Mutations in a minibinder against an RNA-binding S4 domain-containing protein

The starting design was a 79-residue minibinder with three helices, modelled against an RNA-binding S4 domain-containing protein from the Terrabacteria group. None of the binders was made or assayed; all structures and binding effects are predictions.

Target sequence: MKLDQFLKWQGLVGTGGEAKQRIQRGDVTVNGAIETRRGRQLAPGDAVAIDGREVLMLSPRRERGGHGGPTP

Starting design: PSRRERLRAIYDDFARFIDLNIAQQASVGNYARARKRRAKRGELLRIVYRVASDYLRRGIIDRDEIEEAIMDALVDAMQ

Backbone model:
Amino acid sequence: MKLDQFLKWQGLVGTGGEAKQRIQRGDVTVNGAIETRRGRQLAPGDAVAIDGREVLMLSPRRERGGHGGPTP
Amino acid sequence: PSRRERLRAIYDDFARFIDLNIAQQASVGNYARARKRRAKRGELLRIVYRVASDYLRRGIIDRDEIEEAIMDALVDAMQ
């Protein structure tokens, strides 16, 4: 899932134009690092932050083999 | 697995994903957005079915490719 898709899907931005603007001007971090590429591919578990709010990228696909704690 | 079995797996995974997103929105206080998404749940799942069915009918079984196409369509539906 691309970073701009994710922001729109999560409702953290209202439009694709807003997503582009916010990302390119440095408002968005991925895993604590500023990301300015709107097409950045996110991996499951990536932490995306904007406006002091942090949301984890969740995968539709279950990848756990039944070990460990709860899946996201 | 058959085409039908693959489609069911993708559909069930995305049903869970959409419901997790609704819960995630509610947990951070975005109640209006969670409610809107819940009301659109049926439309979103019809999109999942249509896109996944199209790709599988064309012989495309790569989950990453199918999931990206589904996410594009879901994002468009929420505009």

The binder gathered Phe17, Asn21, Arg37, Met71, Leu74 and Val75 around Trp9, in a helix of the target, while its Gln24 and Gln25 hydrogen-bonded to target Gln10. Along a target loop, Pro60 lay against binder Asp13, Phe14 and Phe17, and Arg61 formed salt bridges with binder Asp64 and Glu67.

1. Predicted binding strength for the R50E mutant seemed level with that of the starting design. Neither arginine nor glutamate at this helix 2 position made lasting contact with the target, which probably explains why reversing the charge mattered so little. The starting design was retained.

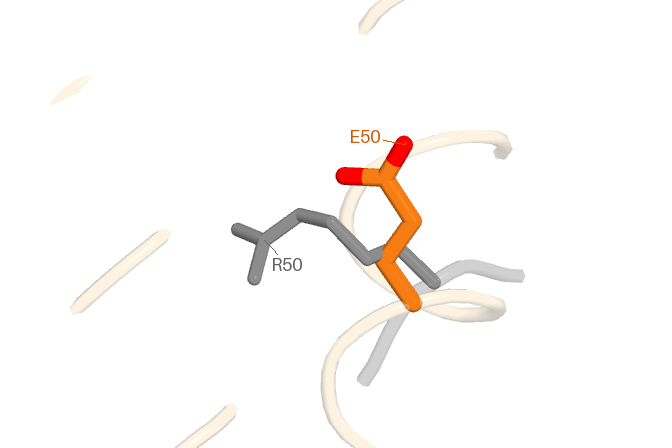
R50E, with the old side chain gray and the new one orange; target residues, blue in close-ups, are too distant to appear here. The close-ups each come from a single predicted structure, whose polar contacts are dashed; only those that persist from model to model count as bonds in the text.

2. When F17I and R63Q were introduced into the starting design, predicted binding declined sharply. Binder Phe17, in helix 1, had touched target Met1, Trp9, Leu58 and Pro60, while Arg63, in helix 3, had lain beside the like-charged target Arg61. The mutant could not be placed reliably and was dropped. Beta-branched isoleucine may have fitted the hydrophobic patch poorly, but either mutation could have been responsible.

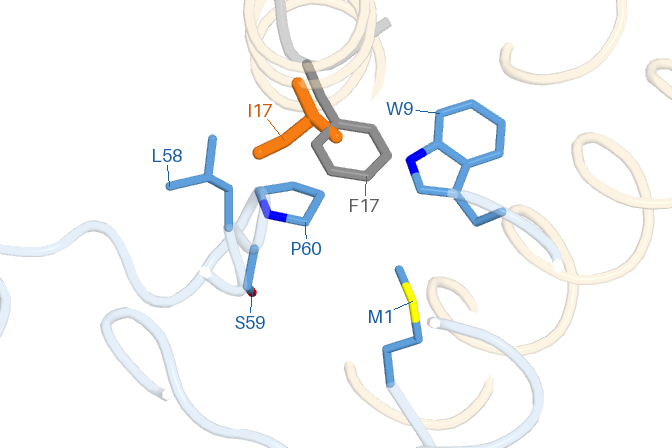
F17I with target Met1, Trp9, Leu58, Ser59 and Pro60.

3. Once M71W and V75M were in the sequence, computed affinity was far lower. In binder helix 3, Met71 had rested against target Met1 and Trp9, and Val75 against target Lys8 and Trp9. The larger side chains may have crowded this surface, although no dependable model of the complex emerged to show it. Neither was kept.

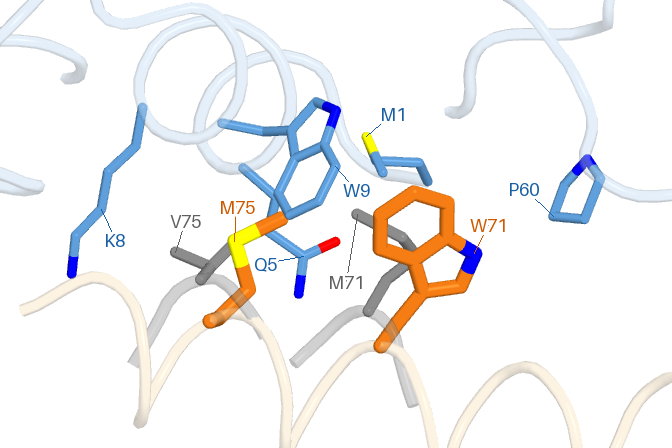
M71W and V75M with target Met1, Gln5, Lys8 and Trp9.

4. The sequence containing R33Q was predicted to bind much more tightly and became the best design so far. Arg33, in binder helix 2, had leaned on target Gly11, whereas glutamine only grazed Gln10 and Gly11. Binder Gln24 exchanged its hydrogen bond to target Gln10 for contact with Val55 and Leu56, while binder Arg16 and Phe17 lost touch with target Arg62 and Met1, respectively. Removing a positive charge near target Arg53 may have let the binder settle more favorably.

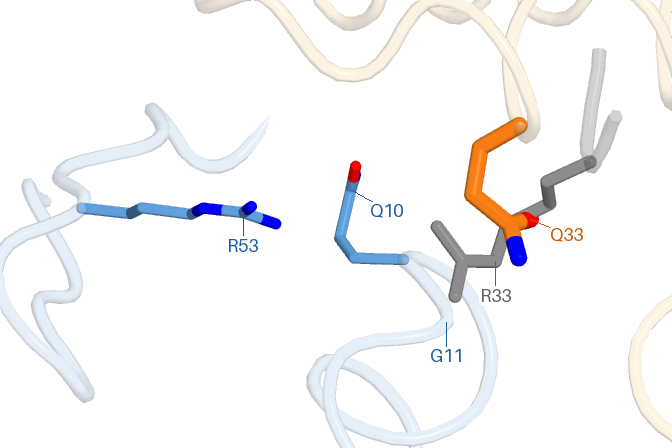
R33Q with target Gln10, Gly11 and Arg53.

5. With R37L and R50E, the modelled binder gripped the target better, and both were carried forward. In helix 2, Arg37 had hydrogen-bonded to the backbone of target Trp9. Leucine instead laid a nonpolar side chain against that tryptophan, and binder Gln33 took over the backbone bond. Position 50 still had no stable contact, and R50E alone had been neutral, so R37L was the likely source of the gain.

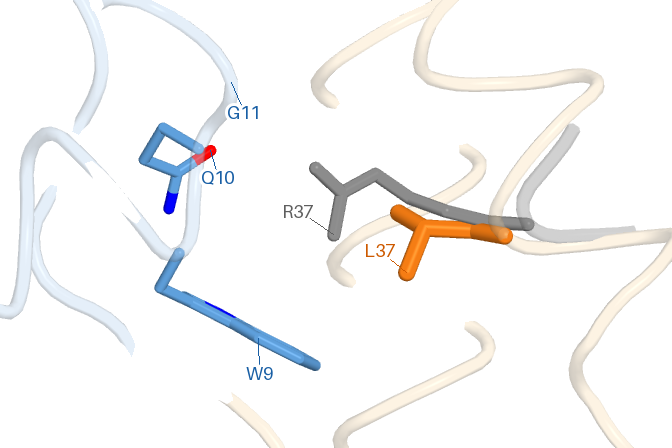
R37L with target Trp9, Gln10 and Gly11.

6. Computed binding strength for the E67V mutant appeared lower than for the best design so far. Glu67, in binder helix 3, had contacted target Pro60 and formed a salt bridge with Arg61. Valine, short and uncharged, scarcely reached Pro60, and binder Asp13 and Arg16 also lost their contacts with that proline. The missing charge pair plausibly explained the decline, and Glu67 was retained.

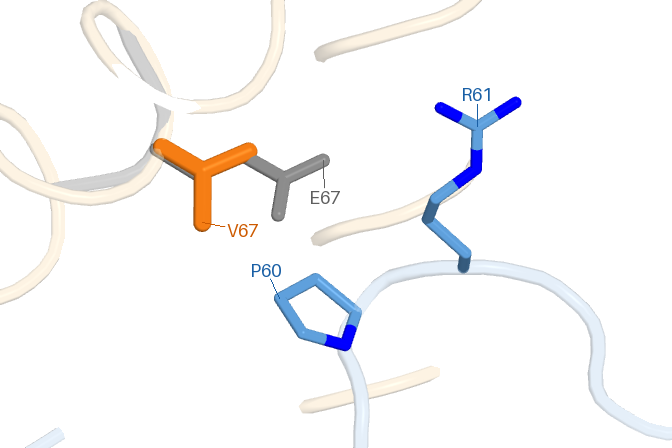
E67V with target Pro60 and Arg61.

7. When Y49D was introduced, predicted binding held steady. Neither tyrosine nor aspartate at this site in binder helix 2 engaged the target consistently, so the interface was presumably indifferent to the change. The mutation was not adopted.

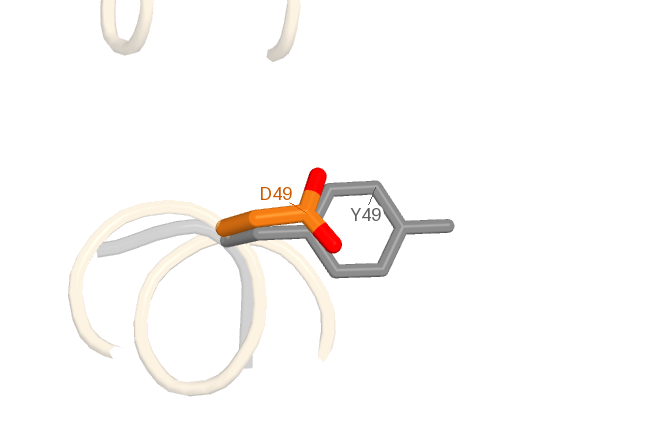
Y49D, with no target residue near enough to be drawn.

8. Once A9E and Q25A were in helix 1, expected affinity was higher, and this mutant became the best design so far. Binder position 9 remained outside the interface, and Ala25 gave up the hydrogen bonds that glutamine had made to target Gln10. Elsewhere, binder Asp13 left target Pro60 for a salt bridge with Arg62, and binder Val28 met target Val55. These new contacts may have outweighed the losses, but neither mutation was examined alone.

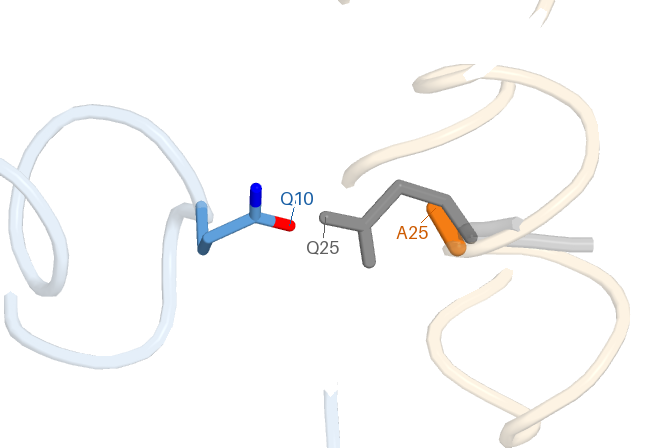
Q25A with target Gln10.

9. The sequence containing Q24Y and D72T was predicted to bind far more loosely and was discarded. In helix 1, Tyr24 preserved the hydrogen bond to the backbone of target Leu56 and touched Val55, Leu56 and Leu58. In helix 3, Thr72 preserved the bond to target Gln5. However, binder Val28 and Asn30 parted from target Val55 and Arg53. The bulky ring may have displaced them from the strand, although D72T could also have contributed.

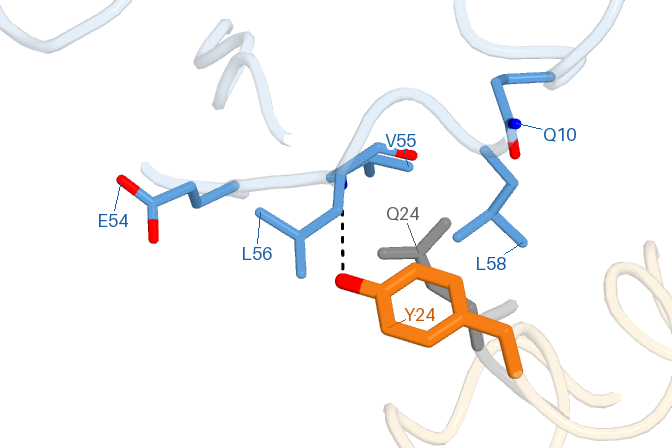
Q24Y with target Gln10, Val55, Leu56 and Leu58.

10. With A73R and L74Q in helix 3, the binder's predicted grip was about the same. Position 73 had no persistent target contact before or after. Leu74 had rested on target Trp9, which glutamine only brushed, suggesting that this particular hydrophobic contact was dispensable. The best design so far was unchanged.

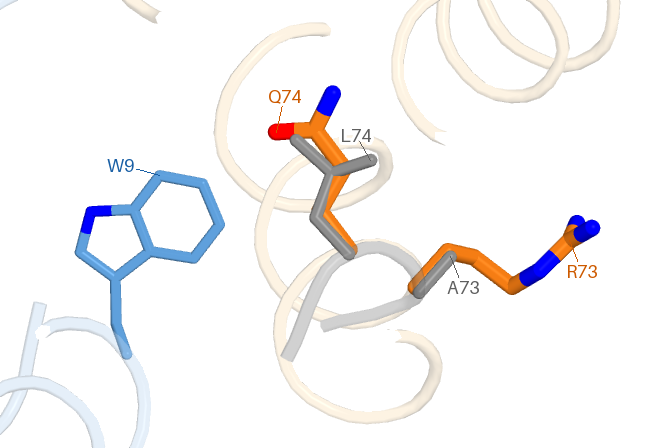
L74Q and A73R with target Trp9.

11. Modelled binding strength for the F17L mutant seemed level with the best design so far. Leucine lost the contact with target Trp9 but still covered Leu58, Ser59 and Pro60. Binder Asp13 regained target Pro60, and binder Asn30 and Gln33 reached target Gly11. An aromatic ring therefore appeared unnecessary if a suitably shaped nonpolar side chain replaced it. Phe17 was retained.

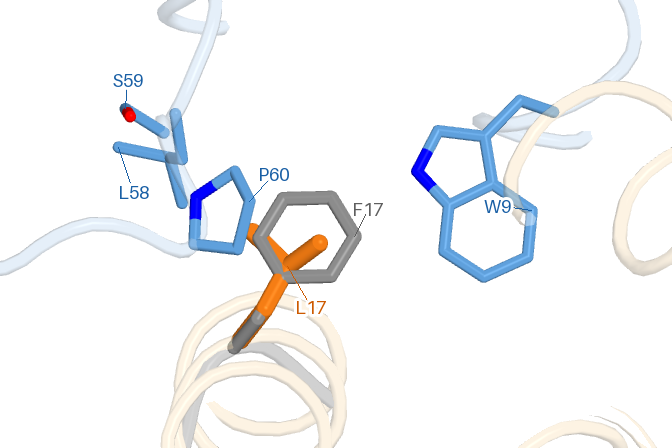
F17L with target Trp9, Leu58, Ser59 and Pro60.

12. When V28K and L74K were introduced, computed binding declined steeply, and both were rejected. In helix 1, Lys28 replaced valine's nonpolar contact with target Val55 by a hydrogen bond to the backbone of Glu54. Lys74 still lay against target Trp9, but binder Met71 no longer did, and binder Asn30 lost target Arg53. Positive charge may have suited these hydrophobic sites poorly, though the share of each mutation was unresolved.

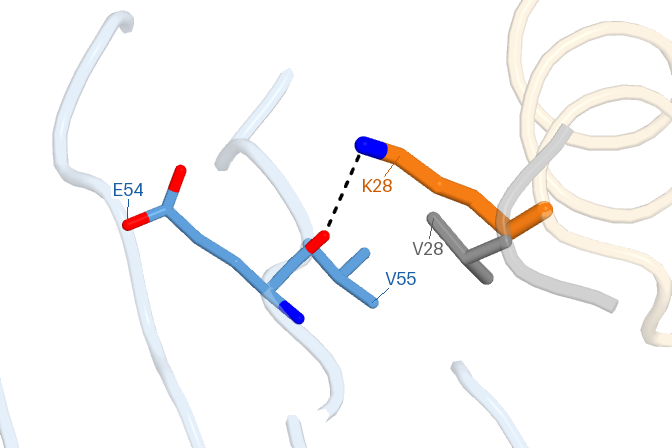
V28K with target Glu54 and Val55.

13. Once N21S and Q33N were in place, predicted affinity was much lower. In helix 1, Ser21 kept asparagine's hydrogen bond to target Trp9 but not the one to Gln10. In helix 2, Asn33 bonded to the target backbone at Gln10 instead of Trp9. Other contacts shifted, with gains at target Met1 and Trp9 and losses at Arg53, Ser59 and Pro60. Both mutations shortened polar side chains, suggesting that reach mattered at one or both sites. Neither was kept.

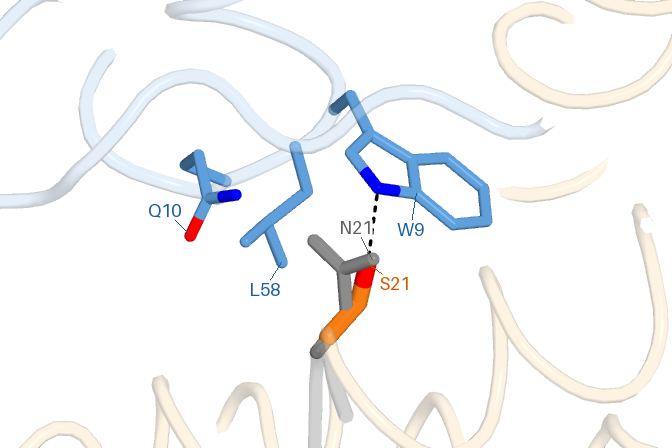
N21S with target Trp9, Gln10 and Leu58.

14. The sequence containing V75I bound with essentially unchanged tightness in the prediction. Isoleucine met the same target residues as valine, namely Gln5, Lys8 and Trp9, so the site apparently accommodated an extra carbon without benefiting from it. The binder kept Val75.

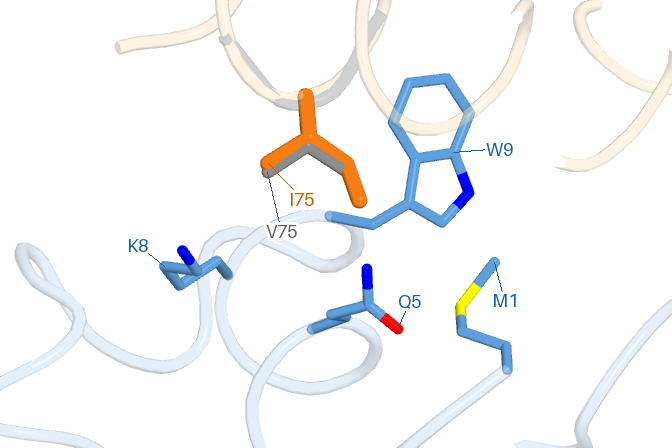
V75I with target Met1, Gln5, Lys8 and Trp9.

15. With Q24S and M71R, the binder was predicted to grip far worse, and the mutant was set aside. Ser24 lost glutamine's hydrogen bond to the backbone of target Leu56 and only skimmed Val55 and Leu58. Arg71 touched target Met1 but no longer Trp9. The salt bridge from binder Asp13 to target Arg62 also disappeared. Shorter reach at position 24, a charge at the formerly nonpolar position 71, or both could explain the loss.

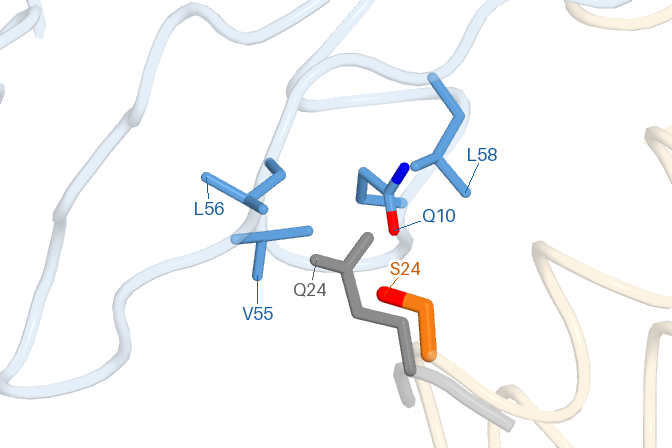
Q24S with target Gln10, Val55, Leu56 and Leu58.

16. Predicted binding strength for the mutant carrying R16T and V28F seemed lower than for the best design so far. In helix 1, Thr16 removed a close approach of like charges with target Arg62, but also the contact itself. Phe28 touched target Val55 as valine had, while binder Asn30 lost target Arg53 and binder Leu44 gained target Trp9. These mixed changes did not clearly explain the decline, and neither mutation was adopted.

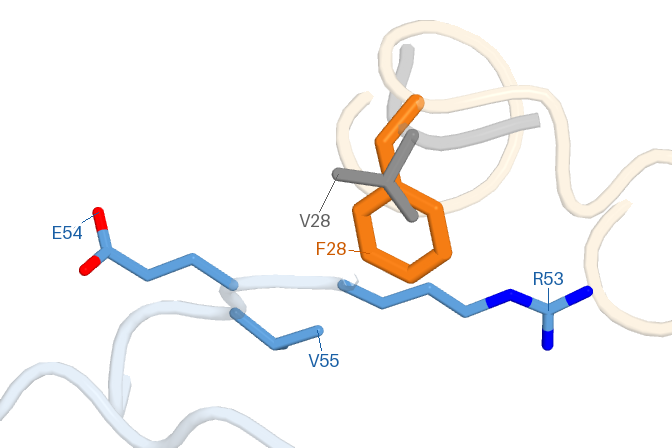
V28F with target Arg53, Glu54 and Val55.

17. When L74R was introduced alone, modelled binding declined markedly, so Leu74 stayed. Arginine still contacted target Trp9, but binder Asn21 lost its hydrogen bond to that residue, binder Met71 lost contact with it, and binder Asp72 no longer bonded to target Gln5. Because glutamine had been tolerated here and the lysine-containing mutant had fared poorly, a long, positively charged side chain probably disturbed the arrangement around the tryptophan.

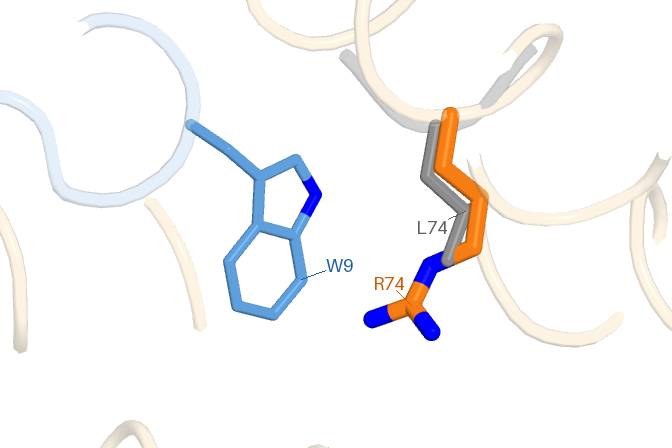
L74R with target Trp9.

18. Once F17E and Q33T were in the sequence, computed affinity was far lower. Binder Phe17 had spanned target Trp9 and the loop from Leu58 to Pro60, and binder Gln33 had hydrogen-bonded to the Trp9 backbone. The mutant had no reliable placement on the target and was dropped. Glutamate may have been costly to bury, or threonine too short for the bond, but the effects could not be separated.

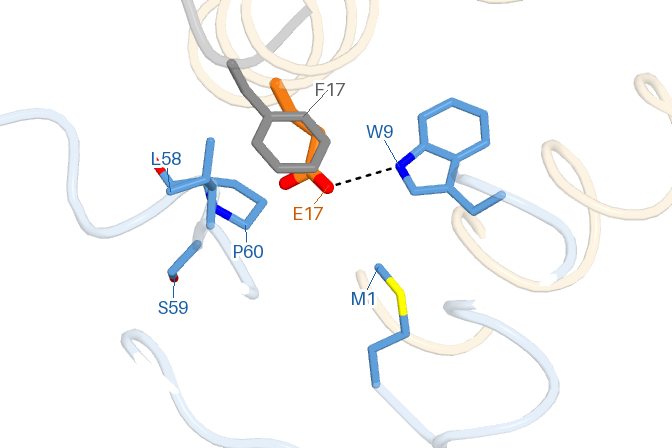
F17E with target Met1, Trp9, Leu58, Ser59 and Pro60.

The best design overall was mutant 8, which carried A9E, Q25A, R33Q, R37L and R50E. It was predicted to bind far better than the starting design, and its interface was modelled with confidence.

Final design: PSRRERLREIYDDFARFIDLNIAQAASVGNYAQARKLRAKRGELLRIVYEVASDYLRRGIIDRDEIEEAIMDALVDAMQ

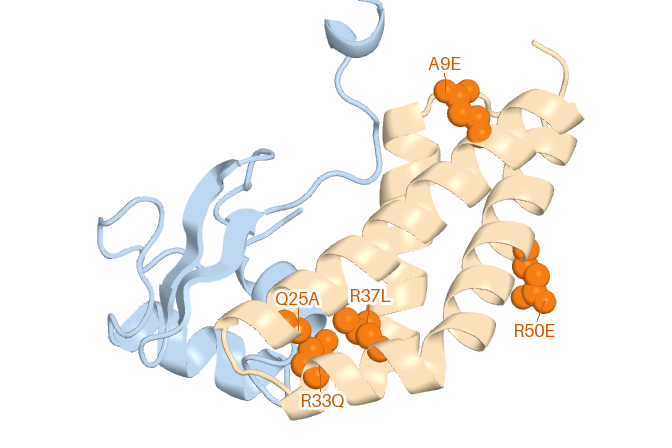
The final complex, with the target pale blue, the binder pale orange and side chains that differ from the start shown as orange spheres.

The predictions favored a largely nonpolar, uncharged surround for target Trp9, supplied by binder Phe17, Leu37, Met71, Leu74, Val75 and Met78. The clearest gains followed replacement of binder arginines near this site, by glutamine at position 33 and, most likely, leucine at 37. Leucine at 17, glutamine at 74 and isoleucine at 75 were tolerated. The favored designs also had neutral polar side chains with enough reach for hydrogen bonds: binder Asn21 to target Trp9 and Gln10, and binder Gln33 and Gln24 to the target backbone at Trp9 and Leu56, respectively. The bonds made by binder Gln25 were expendable.

Further out, the models favored a compact nonpolar residue at binder position 28, facing target Val55, and acidic residues facing the target's basic loop, with binder Asp64 and Glu67 opposite Arg61 and binder Asp13 opposite Arg62. They argued most directly against arginine at binder position 74 and against replacing Glu67 with valine. Evidence from paired mutations, which was less specific, also disfavored charge at binder positions 17, 28 and 71, isoleucine at 17, large aromatic rings at 24, 28 and 71, and shorter side chains at 21, 24 and 33. Changes away from the interface, at binder positions 49, 50 and 73, had little predicted effect.